Biochemist: Which surface does this minibinder cover on its target, a DUF5615 domain-containing protein from the Terrabacteria group?

The target is: MPRYLLDANLSPKVGRYLSVQFGLDVRSLLAMGLGEIPDHEVLRLARSAGRVVITLDRDFVQPFSTGERFEQGVIYLDLPNSRRYIPDIQQILGAFFQDEAGTIDLEHALVILGEDRMEIYHS

The starting binder is: RRRRSREERAAILRRFQRRFEREKRRRGIKRIYRIGAADSARALRTLARLMERLGMRELLEELRRAV

Modelled complex:
């Protein structure tokens, strides 16, 4: 079962939702007091902890697009600003974890989630 | 048991992604799926699991025979 790390751009409430609804092991950077660390440190922390990063920040996608390998998975939420409220995030991640996450080796993938779109890139 | 080369797995992945997309459209499924891979073995497993989840039984069996 993969474990998860919420980037600081996601509320800890999203982490609690995922834990309660799906029994997922989710840590929140904001809840850990680590909201100010740079992206490369987020990735290093996630790798050392064996956690898949969940983020709203498209900068996490850039290493995959340049062919750079990422040993820990990333779930990137590609949503317009009007769809980034806590209930929107919970609905999109909830549907993903209910219906699709089991089809993917999440620890070795970049997953891009839009409202009606899923892109999966394996490293 | 045989081992597929990296090139062979990539070719199988590309072929079955096109067939998956055609079958998805024929069934009226609107959700957009894209699968890319530096690791074709993982991508093939993901594609097979999507076919299974979406009920594409004949296409899944053809993929299993190809790999």
């Amino acid at each position: 079962m993969p474990r998860y790390l919420l980037d600081a751009n996601l509320s800890p409430k999203v982490g609690r939702y995922l834990s309660v609804q799906f029994g997922l092991d989710v840590r929140s950077l904001l809840a850990m007091g680590l909201g100010e660390i740079p992206d490369h440190e987020v990735l290093r922390l996630a790798r050392s902890a064996g956690r898949v990063v969940i983020t709203l920040d498209r900068d996490f996608v850039q290493p995959f697009s340049t062919g750079e390998r990422f040993e820990q998975g990333v779930i990137y939420l590609d949503l317009p600003n009007s769809r980034r409220y806590i209930p929107d995030i919970q609905q999109i991640l909830g549907a993903f974890f209910q219906d699709e996450a089991g089809t993917i080796d999440l620890e070795h993938a970049l997953v891009i989630l839009g409202e009606d779109r899923m892109e999966i890139y394996h490293s | 048991r045989r081992r597929r080369s990296r090139e062979e797995r990539a070719a199988i992945l590309r072929r079955f992604q096109r067939r998956f997309e055609r079958e998805k459209r024929r069934r009226g499924i609107k959700r957009i799926y894209r699968i890319g891979a530096a690791d074709s073995a993982r991508a093939l497993r993901t594609l097979a699991r999507l076919m299974e989840r979406l009920g594409m039984r004949e296409l899944l069996e053809e993929l299993r025979r190809a790999v």

Structural biologist: It covers the target's C-terminal strand and a neighboring helix and loop. The binder's strand pairs with target Asp116, Met118 and Ile120, while its second helix lies against target Asp99, Thr103, Asp105 and His122. All structures and outcomes here come from computation rather than measurement.

Biochemist: Taking the best design so far as the parent, what does Leu50Val do in that second helix?

Structural biologist: It is expected to hurt badly. Leucine rests against target Thr103, which valine hardly reaches, and binder Arg42 loses target His108. A shorter, beta-branched side chain may suit this helical site poorly.

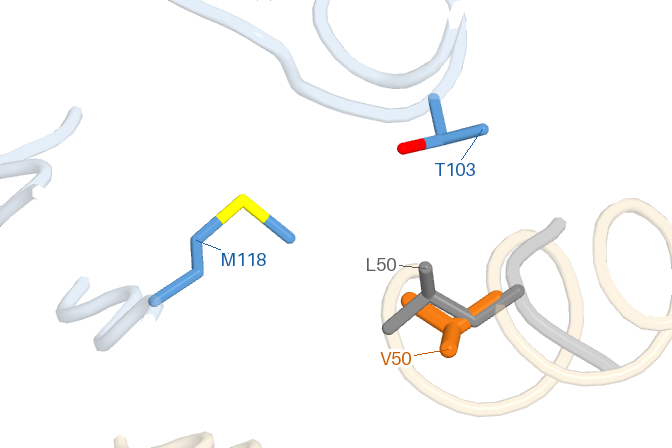
Leu50Val is shown with the old side chain gray, the new one orange, and target Thr103 and Met118 blue. Here and below, any dashes link polar atoms that lie close in one sampled model; the discussion ignores those that don't recur across predictions.

Biochemist: What about Ala37Gly, Ala38Lys, Arg49Val and Arg53Leu together?

Structural biologist: This variant is expected to hurt. In the binder's loop, Lys38 gains a backbone hydrogen bond with target His122, which Gly37 grazes. In the helix, Val49 still meets target Thr103, but Leu53 loses arginine's hydrogen bond to target Asp99. Binder Tyr33 also loses its bond to target Glu100. No single mutation can be blamed.

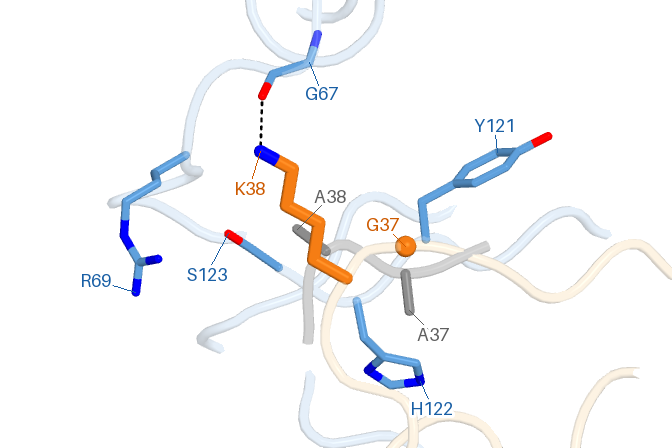
Ala38Lys and Ala37Gly appear with target Tyr121, His122 and Ser123.

Biochemist: And reversing a helix charge with Arg42Glu?

Structural biologist: Little change is expected. A salt bridge with target Asp105 gives way to neighboring like charges, while packing against target His122 remains. New contacts, including binder Thr46 with target Ile120, may compensate.

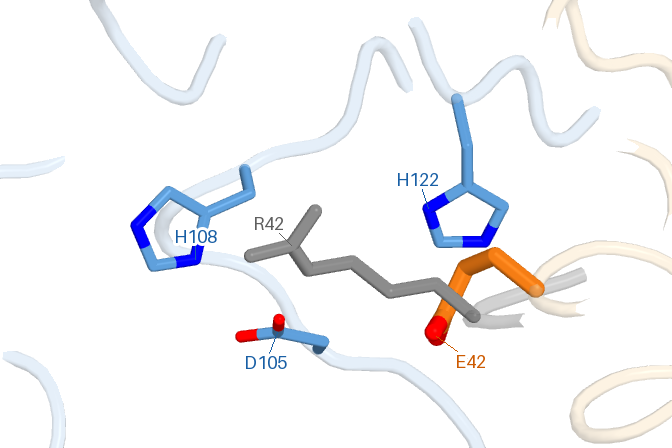
Arg42Glu is drawn with target Asp105, His108 and His122.

Biochemist: How does Ala43Arg fare next door?

Structural biologist: It is expected to hurt considerably. Alanine only brushes target His122, and arginine finds no stable partner. Binder Arg42 and Leu50 lose some packing, but the contacts do not explain so large an effect.

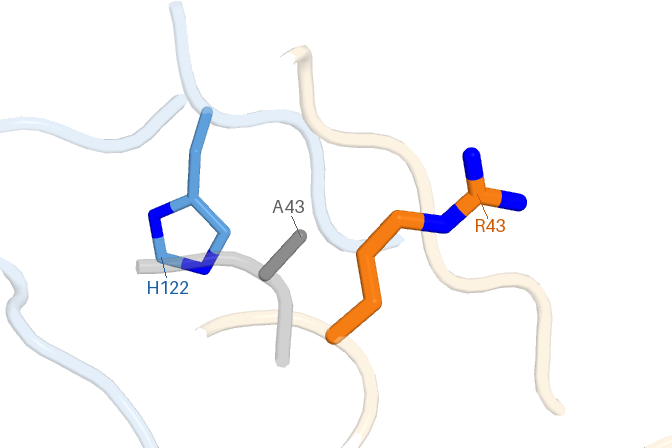
Ala43Arg is shown with target His122.

Biochemist: What about Arg49Ile, further along the helix?

Structural biologist: That is expected to hurt. Both side chains touch target Thr103, but packing is lost elsewhere, including between binder Arg31 and target Glu100. Arginine's charge may better suit this acidic surface.

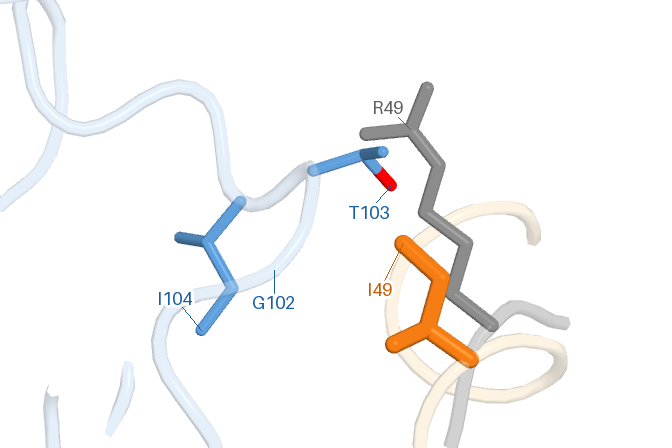
Arg49Ile appears with target Gly102, Thr103 and Ile104.

Biochemist: Suppose Tyr33Arg, Ala37Ile, Asp39Gln and Leu50Val are combined?

Structural biologist: Together they are expected to hurt severely. In the parent, Tyr33 contacts target Glu100 and Met118, and Asp39 meets target His122. The variant cannot be placed reliably, so its contacts are unknown. Leu50Val is unfavorable alone, but the others may contribute.

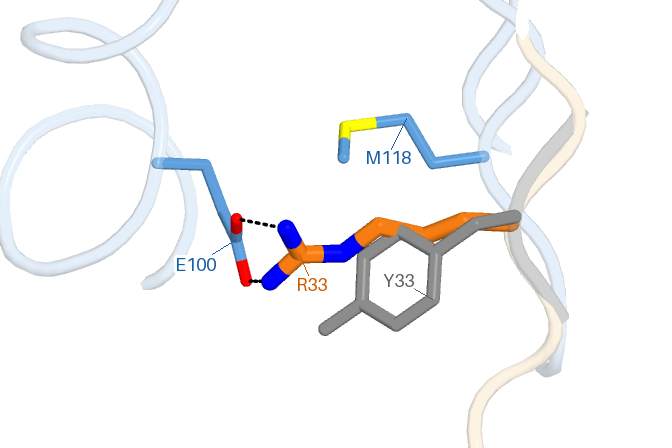
Tyr33Arg is drawn with target Glu100 and Met118.

Biochemist: And Arg31Met, Ile32Thr, Tyr33Phe and Ile35Leu, in and beside the strand?

Structural biologist: The set is expected to hurt. Met31 cannot form arginine's salt bridges with target Glu100 and Asp116, and Phe33 lacks the hydroxyl that bonds to Glu100. Thr32 keeps the backbone pairing but loses target Arg117. Closer packing of Leu35 against target Ile120 apparently fails to compensate.

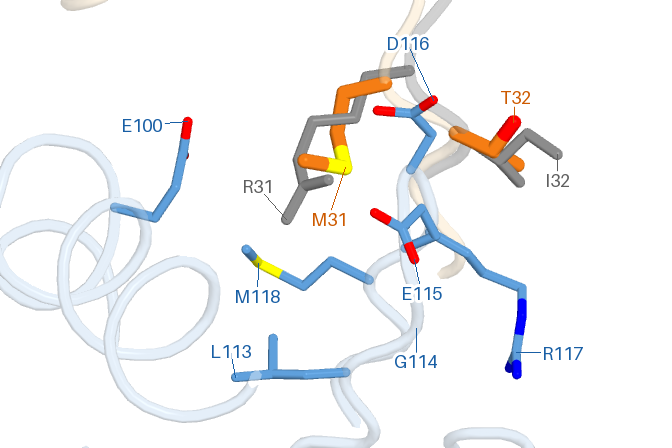
Arg31Met and Ile32Thr appear with target Glu100, Asp116, Arg117 and Met118.

Biochemist: What does Arg42Phe do?

Structural biologist: It is expected to make little difference. Phenylalanine keeps target His122 but gives up Asp105 and His108, so the salt bridge again seems dispensable. Binder Leu50 also loses target Thr103, suggesting that this loss alone cannot explain Leu50Val.

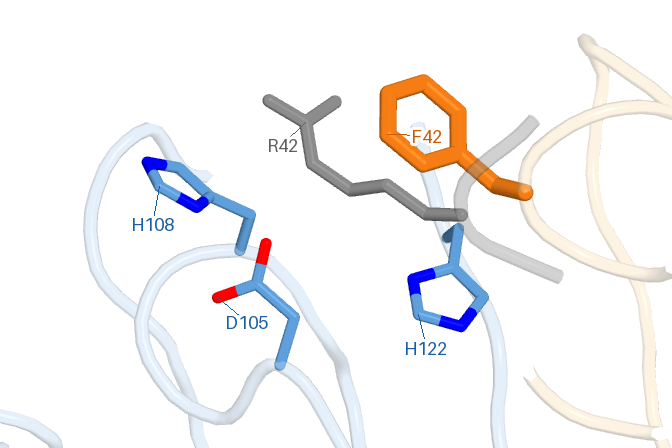
Arg42Phe is shown with target Asp105, His108 and His122.

Biochemist: How about a larger side chain, with Leu50Trp?

Structural biologist: Tryptophan is expected to hurt greatly. It trades target Thr103 for Met118 and Ile120 and hydrogen-bonds to target Glu100, while binder Arg31 and Tyr33 lose their hold on that glutamate. The bulky ring may displace better partners.

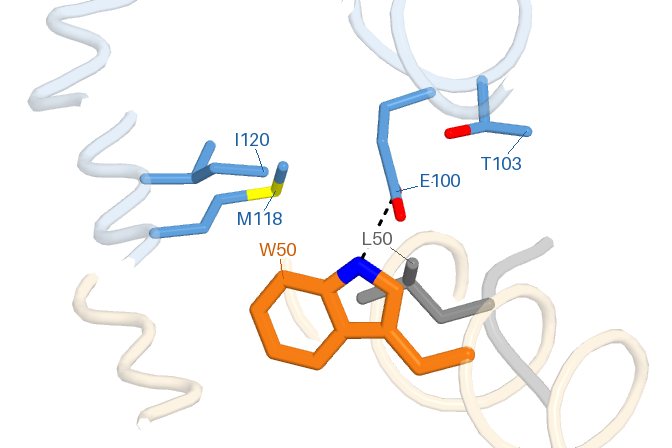
Leu50Trp is drawn with target Glu100, Thr103, Met118 and Ile120.

Biochemist: Back on the strand, what about Ile32Leu?

Structural biologist: This mutation is expected to help, and the variant becomes the parent. Like isoleucine, leucine makes backbone hydrogen bonds with target Asp116 and Met118 and lies against Arg117. The contacts leave the gain unexplained.

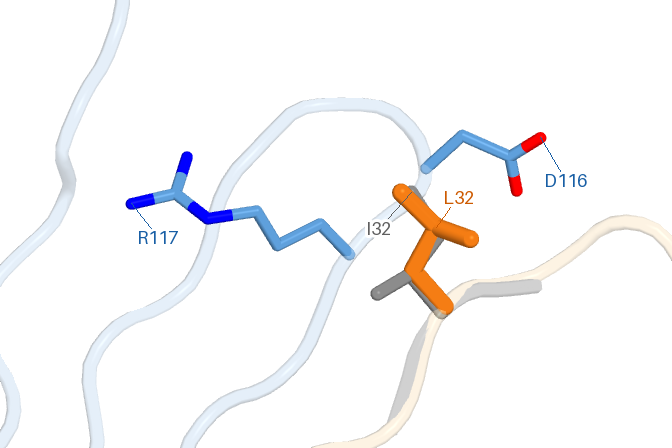
Ile32Leu appears with target Asp116 and Arg117.

Biochemist: And Asp39Asn in the loop?

Structural biologist: It is expected to help too, and is carried forward. The parent's aspartate only skims target Ser123, whereas asparagine bonds to that residue's backbone and packs against target His122. Binder Arg42 also gains a bond to Ser123, although Gly36 and Ala38 lose backbone bonds to His122. The amide's ability to donate a hydrogen bond may explain the benefit.

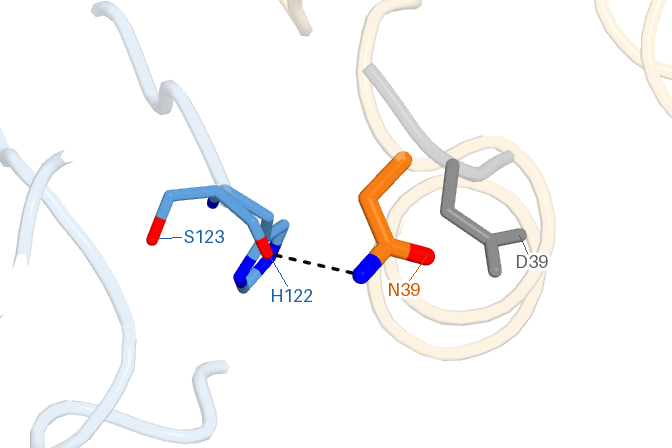
Asp39Asn is shown with target His122 and Ser123.

Biochemist: What happens with Arg31Pro, just before the strand?

Structural biologist: It is expected to hurt severely. Arginine touches target Asp116 and Arg117 and forms a salt bridge with Glu100; with proline, no dependable binding arrangement emerges. Proline removes the charge and restricts the backbone, and either could matter.

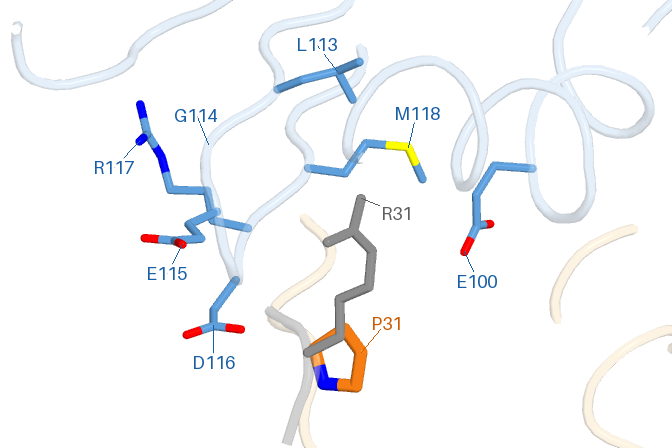
Arg31Pro is drawn with target Glu100, Asp116 and Arg117.

Biochemist: And Arg34Lys, within the strand?

Structural biologist: The expected effect is about neutral, so the parent stays. Lysine preserves the positive charge, the backbone bonds with target Met118 and Ile120, and the packing against Glu119.

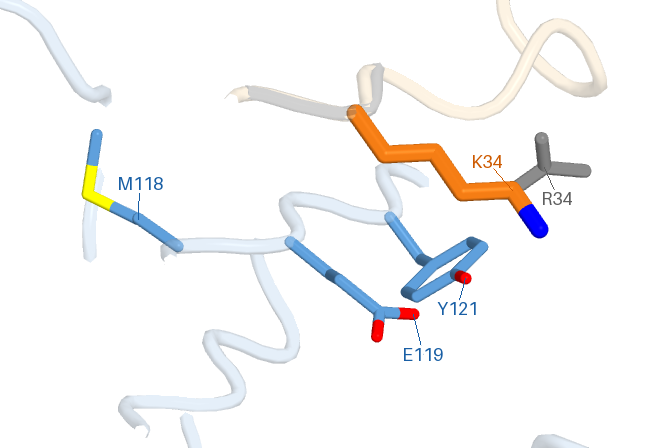
Arg34Lys appears with target Met118, Glu119 and Tyr121.

Biochemist: What about Tyr33Trp?

Structural biologist: That swap is expected to hurt substantially. Tryptophan, like tyrosine, bonds to target Glu100 and touches Met118, but binder Arg31 loses packing against Glu100, and binder Arg53 against target Asp99. The larger ring may disturb its neighbors, though that hardly explains the size of the effect.

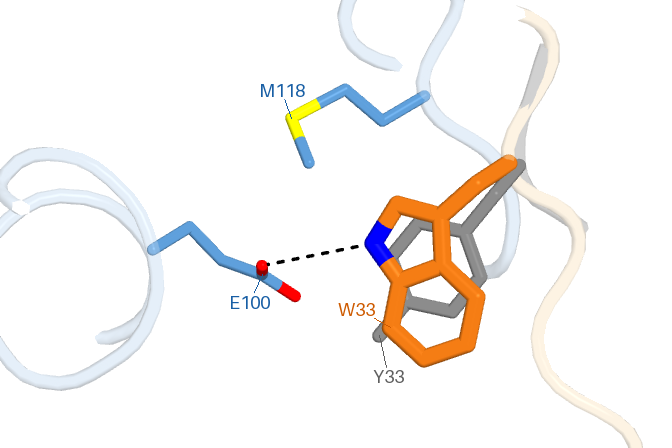
Tyr33Trp is shown with target Glu100 and Met118.

Biochemist: How do Arg6Asn, Leu32Arg, Ile35Val and Ala37Gly fare together?

Structural biologist: They are expected to help, and all enter the parent. Asn6, in the first helix, has no lasting target contact. Arg32 keeps leucine's contacts, and Val35, like isoleucine, only grazes target Ile120. Around Gly37, binder Gly36, Ala38 and Asn39 gain backbone bonds with target His122. Glycine's flexibility might let the loop settle, but no variant isolates it.

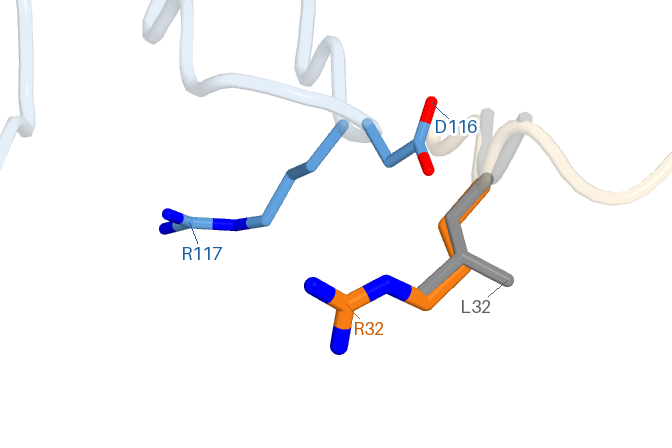
Leu32Arg is drawn with target Asp116 and Arg117.

Biochemist: And Arg32Met, Arg42Ser, Thr46Tyr and Arg53Tyr?

Structural biologist: This combination is expected to hurt badly. Met32 preserves the strand pairing, but Ser42 loses target Asp105, His108 and Ser123. Tyr46 gains packing against target Ile104 while losing the hydrogen bond to His122. Tyr53 merely rests against target Asp99 and Glu100, where arginine makes a hydrogen bond and a salt bridge. Binder Asn39 also loses target Ser123. Added bulk seems a poor substitute for these polar links.

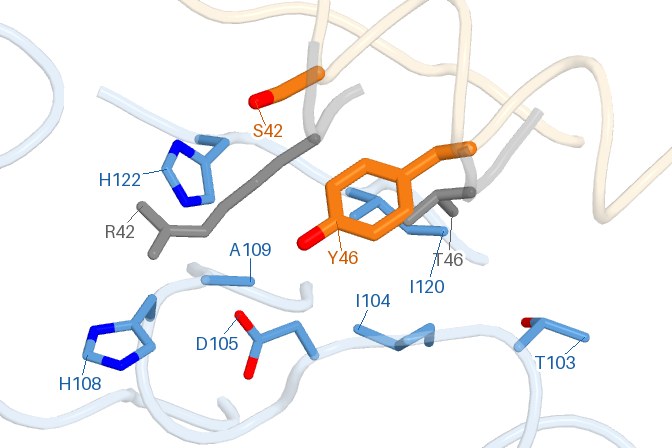
Thr46Tyr and Arg42Ser appear with target Ile104, Asp105, His108, Ile120 and His122.

Biochemist: Which design is best overall?

Structural biologist: The one carrying Arg6Asn, Ile32Arg, Ile35Val, Ala37Gly and Asp39Asn, which is predicted to be far better than the start.

Its sequence is: RRRRSNEERAAILRRFQRRFEREKRRRGIKRRYRVGGANSARALRTLARLMERLGMRELLEELRRAV

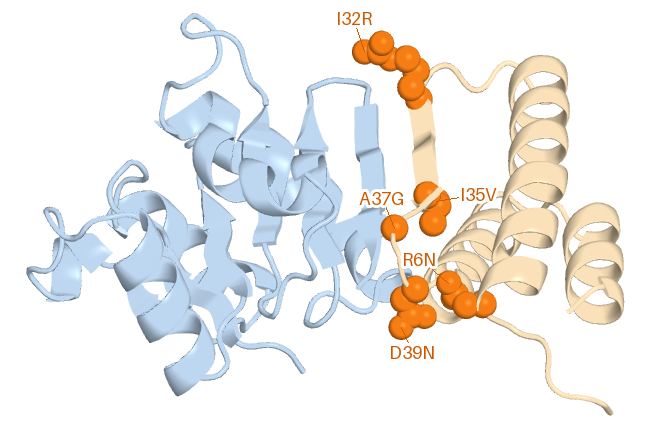
The final complex shows the target in pale blue and the binder in pale orange, with side chains that differ from the start as orange spheres.

Biochemist: So what does this target want from a binder?

Structural biologist: The predictions favor a strand and loop, binder positions 32 to 39, whose backbone pairs along target Asp116 to His122. Position 32 accommodates leucine or arginine, 34 accepts arginine or lysine, and 39 prefers asparagine to aspartate. They also favor positive Arg31 and the hydroxyl-bearing ring of Tyr33 beside target Glu100.

On the helix, they favor small Ala43, medium-sized hydrophobic Leu50 and arginine at 49. Polar Thr46 and Arg53 look worth keeping, although that evidence comes from combined mutations, while position 42 is tolerant in the starting design. They argue against proline at 31, tryptophan at 33, arginine at 43, valine or tryptophan at 50, and exchanging the polar contacts around target Glu100 for hydrophobic packing.